The starting design was a nanobody (VHH) that sat against a loop and the adjoining helix of L-rhamnose mutarotase from Gammaproteobacteria.

Target sequence: MSQTQQYCLILTLRDDAELIRQYDEYHQAGNVWPEVIKNICESGILDMQIYRHGEILVLLITASELFSFENMALRDRNNPKVVEWEQLMNRFHAVDDMTTTHKKWNVAKNVFDLKQHLISKG

Starting nanobody: QVQLVESGGGLVQAGGSLRLSCAASGFTVSTNNMHWYRQAPGKEREWVAAIAKGSGNTHYADSVKGRFTISRDNAKNTVYLQMNSLKPEDTAVYYCNVEGIDDDGQIHFYWGQGTQVTVSA

The two are predicted to dock like this:
């Protein structure tokens, strides 16, 4: 039985109201390119949500045990539409170095998981 | 510091077998997902197999499923790739890989130097 992996990642958008509005629009249902969606699913991602508060993005991923960031990066760079999408998305991000694409998102540390404490309380 | 050292490659005839080893230091293999990749000349590196942290569940690329087996020995902090029924298209440099997340949340990929596997017809 495969167990899932969960990640919470953070990224900062450029502090520009128009760019932020465009970012939201690109991610509405029907606006994300189908090839990007297919590639996400085929990389072993079971669920993905992006929340935004101001210029801060919070990305929540549930992934299979098969999932790895390296394997996703390999798939991404071999898919021209995904490459094009990522280049488009870089316009919105506060990161100014395209060569560190996988470093744009910082993994947040899980500091509390209620379920683990319910098992350990006697 | 994280280090991965692959060994066990060599020349083998089609239909033969090899066992690759990946000795790890600077981290514990059983608490990390461990992967094997390979790269043939002139081709993109491709994923081959994985063994999951904790559970030890294994996963394989379709091209090697049923022929290759990934395993680990936690006491030796080592991961293995048993390669059976080898084919000329398995010829590649094989790399062991682990992903780490540093205290700042940055994702890092760690690779060994690789070990050459050559399968003759």
């Amino acid at each position: 039985m495969s167990q899932t992996q969960q990640y919470c990642l953070i990224l900062t958008l450029r502090d520009d109201a128009e760019l932020i509005r465009q970012y939201d629009e690109y991610h509405q249902a029907g606006n994300v390119w189908p090839e990007v969606i297919k590639n996400i699913c085929e990389s072993g991602i079971l669920d993905m949500q992006i929340y935004r508060h101001g210029e801060i993005l919070v990305l929540l991923i549930t992934a299979s045990e098969l999932f790895s960031f390296e394997n996703m990066a390999l798939r991404d760079r071999n898919n021209p539409k995904v490459v094009e999408w990522e280049q488009l998305m870089n316009r919105f991000h506060a990161v100014d170095d395209m060569t560190t694409t996988h470093k744009k998102w910082n993994v947040a540390k899980n500091v509390f998981d209620l379920k683990q404490h319910l098992i350990s309380k006697g | 510091q994280v280090q991965l050292v692959e060994s066990g490659g060599g020349l083998v005839q089609a239909g033969g077998s090899l066992r690759l080893s990946c000795a790890a230091s600077g981290f514990t293999v059983s608490t990390n997902n461990m992967h094997w990749y390979r790269q043939a000349p002139g081709k993109e590196r491709e994923w081959v197999a994985a063994i999951a942290k904790g559970s030890g569940n294994t996963h394989y690329a379709d091209s090697v499923k049923g022929r290759f087996t990934i395993s680990r020995d936690n006491a030796k902090n080592t991961v293995y790739l048993q390669m059976n029924s080898l084919k000329p298209e398995d010829t590649a440099v094989y790399y062991c890989n682990v992903e780490g997340i540093d205290d700042d949340g940055q994702i890092h990929f760690y690779w060994g130097q690789g070990t050459q596997v050559t399968v003759s017809a």

Numbering runs sequentially along each chain, without an antibody scheme. Nothing was measured in a lab: the structures and the effect of each edit all came from a model's predictions.

The nanobody's CDR2 gathered around target Glu65 and Leu66, while CDR3 covered target Phe69, Glu70 and Val107. The framework also took part, with Tyr37 hydrogen bonding to target Ser68, and Glu44 and Arg45 forming salt bridges with target Arg77 and Glu70, respectively. Each variant was made from the best nanobody so far, called the parent sequence.

## Variant 1: S55Y+I101M+G105L

Ser55 hydrogen bonded to target Glu65, Ile101 rested on target Val107, and Gly105 made a backbone hydrogen bond with that valine. Together, the edits were predicted to diminish binding sharply. The model could not place the variant reliably, so a lost serine bond and crowding at the former glycine were only possible explanations.

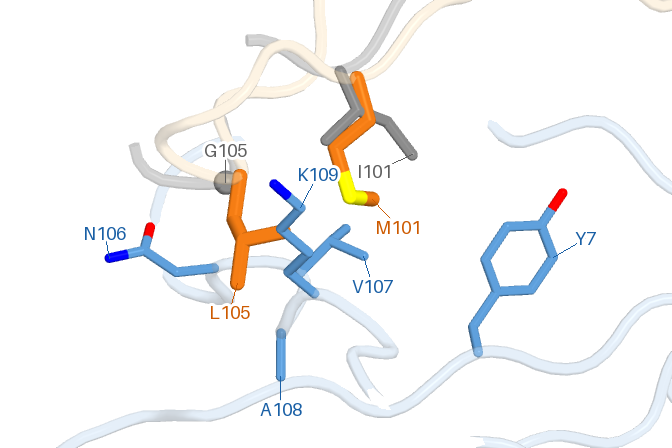
G105L and I101M are laid onto the parent's pose near target Val107 and Lys109, with old side chains gray, new ones orange and target residues blue. Throughout, dashed lines are the polar contacts of just the one model drawn; the discussion ignores those that don't recur across predictions.

## Variant 2: H35Q+S55R+N57D

His35 grazed target Leu66 and Ser68, while Ser55 and Asn57 both hydrogen bonded to target Glu65. Predicted affinity was far lower, and no dependable pose emerged. Asp57 may have repelled the glutamate, although its effect was not isolated.

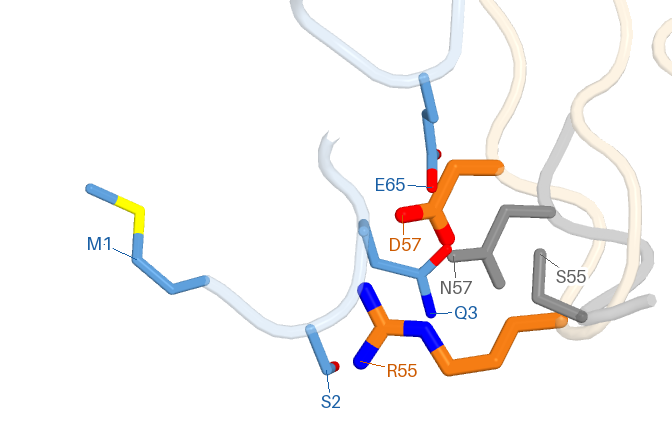
N57D and S55R are shown with target Glu65 and Met1 to Gln3.

## Variant 3: F109Y

Phe109 in CDR3 lay against target Phe69, Glu70 and His102. Adding a hydroxyl was predicted to be deleterious. Tyr109 kept the phenylalanine and glutamate contacts but lost the histidine, perhaps because the more polar ring settled differently in this version of the loop.

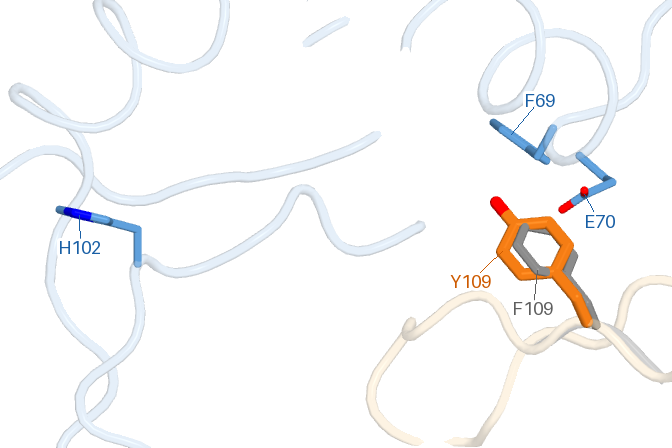
F109Y is shown beside target Phe69, Glu70 and His102.

## Variant 4: N57Y+H59I+G105W

Asn57 hydrogen bonded to target Glu65, His59 touched target Glu65 and Leu66, and Gly105 paired with the backbone of target Val107. By the model, this variant was much less likely to bind. Its placement was uncertain; two large aromatic rings may have been hard to fit where small residues had been.

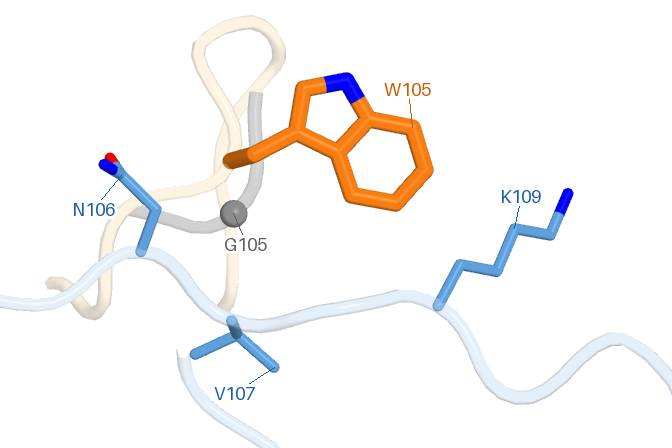
G105W is shown near target Asn106, Val107 and Lys109.

## Variant 5: E99Q

Glu99 in CDR3 nestled against target Ser68 and Phe69 and hydrogen bonded to the backbone of target Phe69 and Glu70. This edit alone was predicted to diminish binding greatly, leaving no reliable pose. A carboxylate can accept hydrogen bonds from backbone NH groups through both oxygens. Glutamine keeps the length but loses the charge and swaps an acceptor for a donor, which probably spoiled the fit.

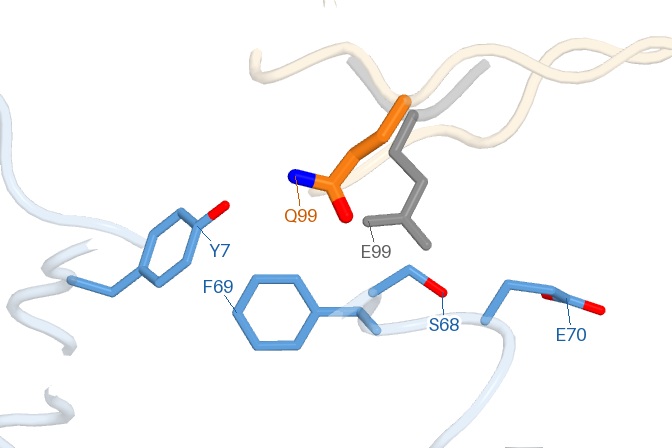
E99Q is shown with target Ser68, Phe69 and Glu70.

## Variant 6: H59R

His59 in CDR2 leaned on target Glu65 and Leu66. Arginine was predicted to boost binding, and this variant became the parent sequence. Arg59 touched only the leucine. Binder Asn33 traded its hydrogen bond with target Gln5 for one with the backbone of target Glu65, and binder Asn33 and Ala50 gained contact with the leucine as Trp47 lost it. The benefit may have come from this reseating.

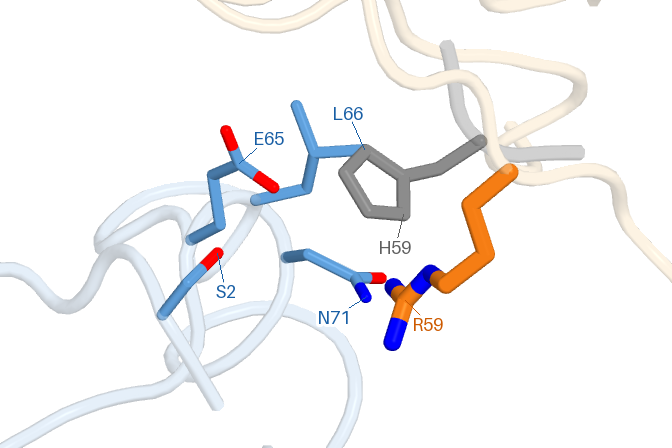
H59R is shown near target Glu65, Leu66 and Asn71.

## Variant 7: E99D+G105T

Glu99 now hydrogen bonded to target Ser68 as well as the backbone of target Phe69 and Glu70, and Gly105 still paired with target Val107. The edits were predicted to be strongly deleterious, and the model found no convincing pose. Aspartate kept the charge but may have been too short, while threonine could have strained the loop.

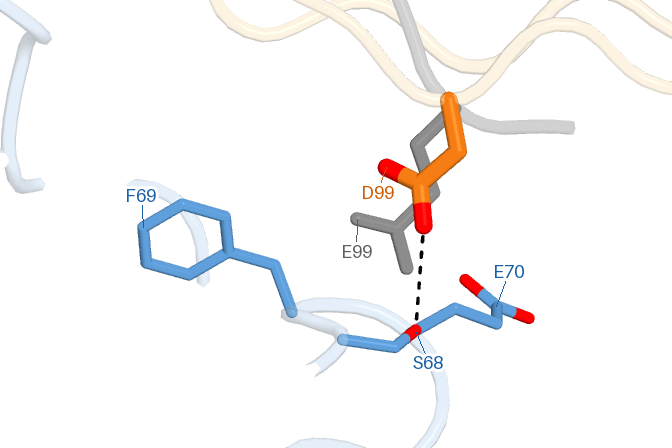
E99D is shown beside target Ser68, Phe69 and Glu70.

## Variant 8: M34I+R59H+E99G

Met34 had no consistent target contact, Arg59 touched target Leu66, and Glu99 held target Ser68 through Glu70. Predicted affinity fell steeply, with no trustworthy pose. Removing the carboxylate was a likely cause, possibly compounded by the return to His59.

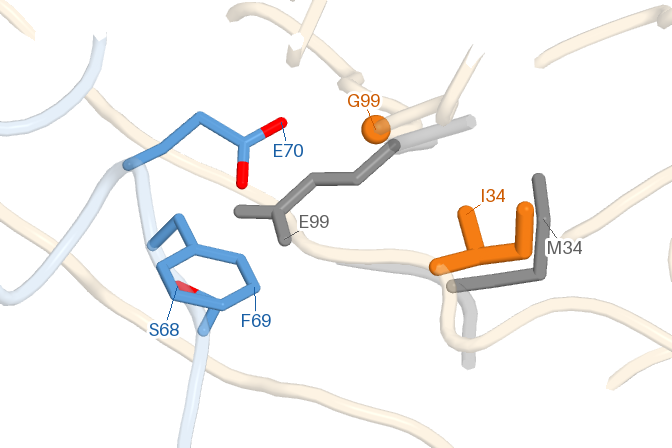
E99G and M34I are shown with target Ser68, Phe69 and Glu70.

## Variant 9: S30R+I107W+F109Y

Ser30 in CDR1 made no lasting contact. Binder Ile107 covered target Phe69 and Val107, and Phe109 met target Phe69, Glu70 and His102. Predicted affinity was higher, and all three edits were carried forward.

Trp107 kept the isoleucine's partners and also reached target Tyr7. Tyr109 retained the phenylalanine's contacts, and Arg30 stayed unengaged. Binder Ile101 shifted from target Tyr7 to Lys109, and Gly105 lost its backbone bond. The broad indole plausibly covered the hydrophobic patch better, but this variant alone could not assign credit.

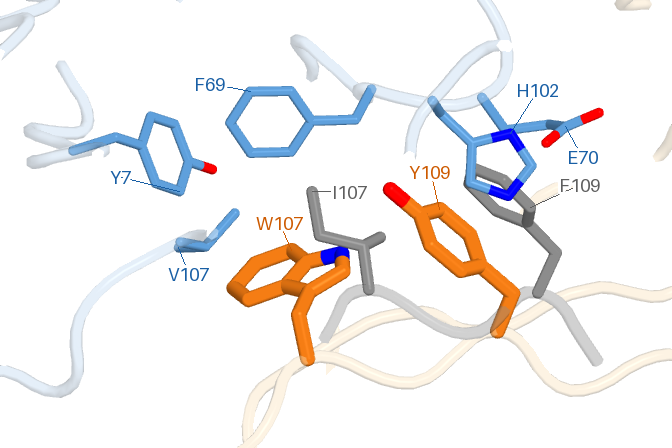
F109Y and I107W are shown among target Tyr7, Phe69, Glu70, His102 and Val107.

## Variant 10: D104Q

Asp104 in CDR3 had no regular partner on the target. The model judged the variant less likely to bind. Gln104 had no partner either, so the contacts did not explain the result.

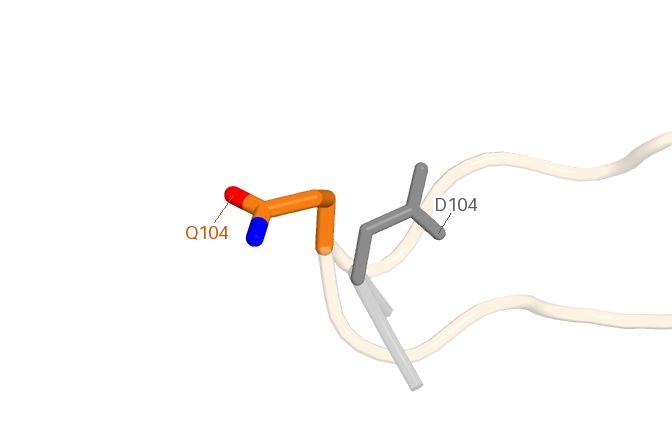
D104Q is shown with no target residue close enough to draw.

## Variant 11: I101L+Y109P

Ile101 touched target Lys109, and binder Tyr109 lay across target Phe69, Glu70 and His102. This pair was predicted to diminish binding. Leu101 kept the lysine contact, whereas Pro109 merely brushed the glutamate. Losing the aromatic surface, or constraining the backbone with proline, seemed the likelier cause.

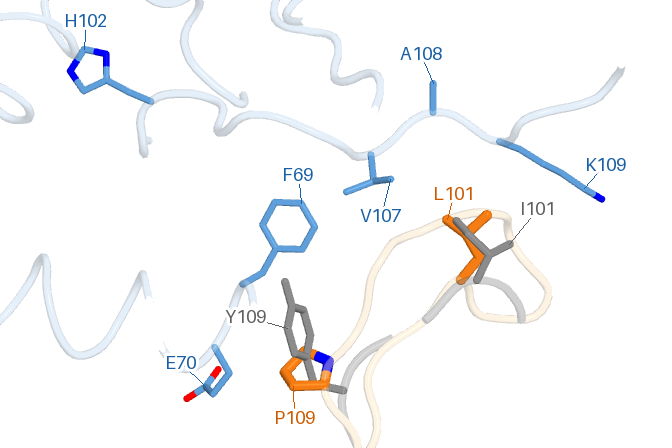
Y109P and I101L are shown near target Phe69, Glu70, His102 and Lys109.

## Variant 12: W107I

Binder Trp107 spanned target Tyr7, Phe69 and Val107. With isoleucine restored, predicted affinity was lower. Ile107 no longer reached the tyrosine, and binder Tyr37 and Ile101 lost target Leu74 and Lys109, respectively. Hydrogen bonds gained from Gly105 to target Val107 and from Gln106 to target Asn106 did not compensate. This reversal isolated a contribution from tryptophan, probably through its wider packing surface.

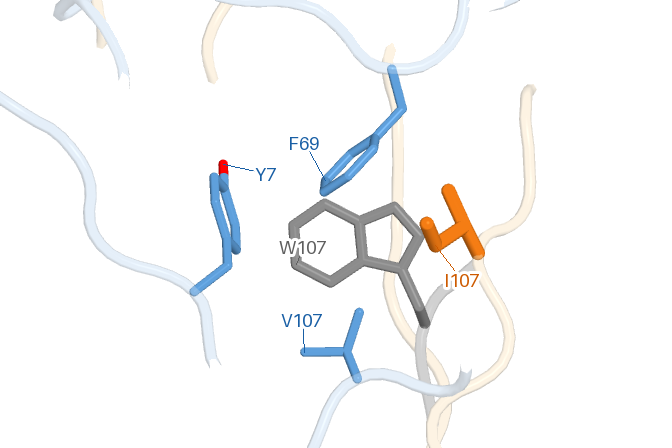
W107I is shown against target Tyr7, Phe69 and Val107.

## Variant 13: A52S

Ala52 in CDR2 was tucked against target Glu65 and Leu66. Serine was predicted to be highly deleterious, even though it kept both contacts and added a hydrogen bond to the glutamate. The contacts did not account for this, though burying a hydroxyl in a tight space can cost more than its bond repays.

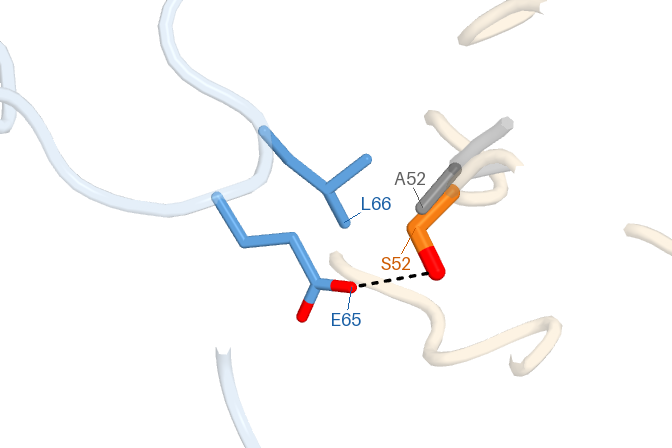
A52S is shown beside target Glu65 and Leu66.

## Variant 14: N57L+T58P

Asn57 hydrogen bonded to target Glu65, and Thr58 skimmed target Leu66. The variant was far less likely to bind, by the model. Leu57 lost the bond and only grazed target Ser2, Glu65 and Leu66, while Pro58 remained peripheral. The missing donor or a proline distortion of CDR2 could have been responsible.

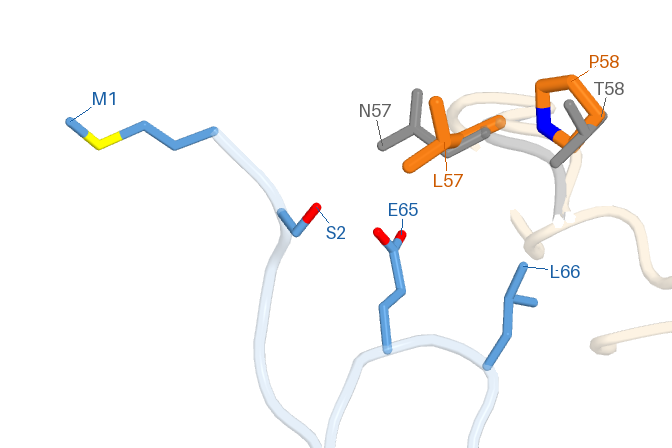
N57L and T58P are shown with target Ser2, Glu65 and Leu66.

## Variant 15: M34I+R59M

Met34 in CDR1 made no stable contact, and Arg59 by now only brushed target Leu66. The edits were predicted to be beneficial, and both entered the parent sequence. Met59 packed against the leucine, while Ile34 remained unengaged. Binder His35 gained contact with target Ser68, and Tyr109 with target Lys103. A flexible, nonpolar methionine plausibly suited the leucine, although an indirect effect of Ile34 could not be excluded.

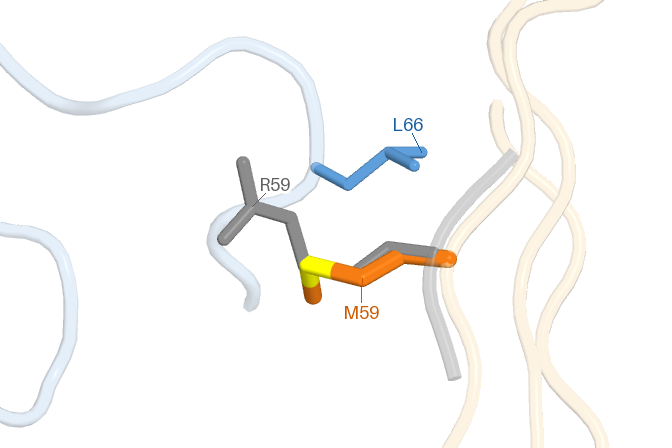
R59M is shown next to target Leu66.

## Variant 16: H35Y+T58K+Y109R

His35 rested on target Ser68, Thr58 lightly touched target Leu66, and Tyr109 met target Phe69, Glu70 and Lys103. Predicted affinity was lower, so the parent sequence stood. Tyr35 added hydrogen bonds to the backbone of target Leu66 and Phe67, and Arg109 formed a salt bridge with target Glu70 but lost the lysine. Binder Trp47 and Ile101 lost target Asn71 and Val107, respectively, suggesting that lost packing outweighed the new polar contacts.

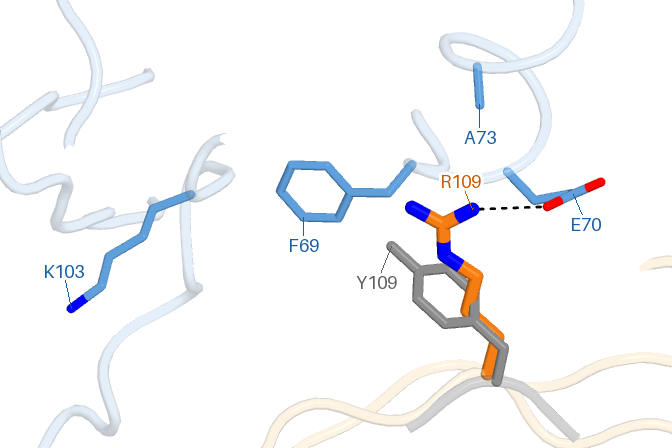
Y109R is shown near target Phe69, Glu70 and Lys103.

## The resulting design

Variant 15 was the best overall, carrying S30R+M34I+H59M+I107W+F109Y relative to the start. Its predicted binding was far better than the starting design's, with moderate confidence in the modelled interface.

Final nanobody: QVQLVESGGGLVQAGGSLRLSCAASGFTVRTNNIHWYRQAPGKEREWVAAIAKGSGNTMYADSVKGRFTISRDNAKNTVYLQMNSLKPEDTAVYYCNVEGIDDDGQWHYYWGQGTQVTVSA

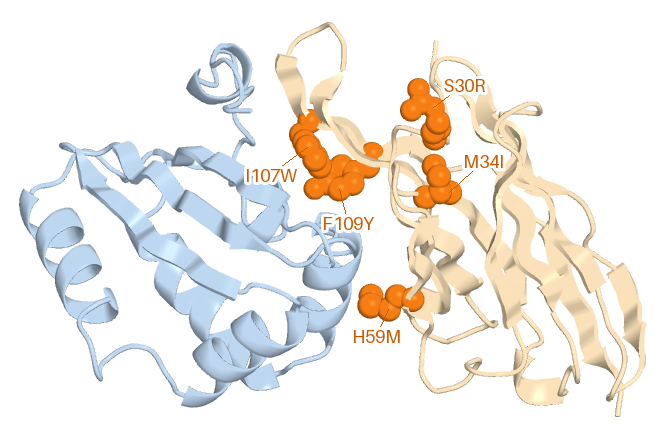
The whole complex is shown with the target pale blue, the binder pale orange and side chains that differ from the start as orange spheres.

The predictions favored glutamate at binder position 99, facing the backbone of target Phe69 and Glu70, where even glutamine was a poor substitute. Around target Glu65, they favored a small Ala52 and the donors Ser55 and Asn57, though those two were only changed alongside other edits. Framework Tyr37, Glu44, Trp47 and Trp111 met the target helix but were never varied.

For packing, the model preferred tryptophan at binder position 107, over target Tyr7, Phe69 and Val107. Less certainly, it favored a long side chain such as methionine at 59, against target Leu66, and an aromatic ring at 109, with no evidence that tyrosine surpassed phenylalanine. The predictions argued against replacing binder Glu99 or Asp104, adding a hydroxyl at 52, or giving up packing for extra hydrogen bonds and salt bridges.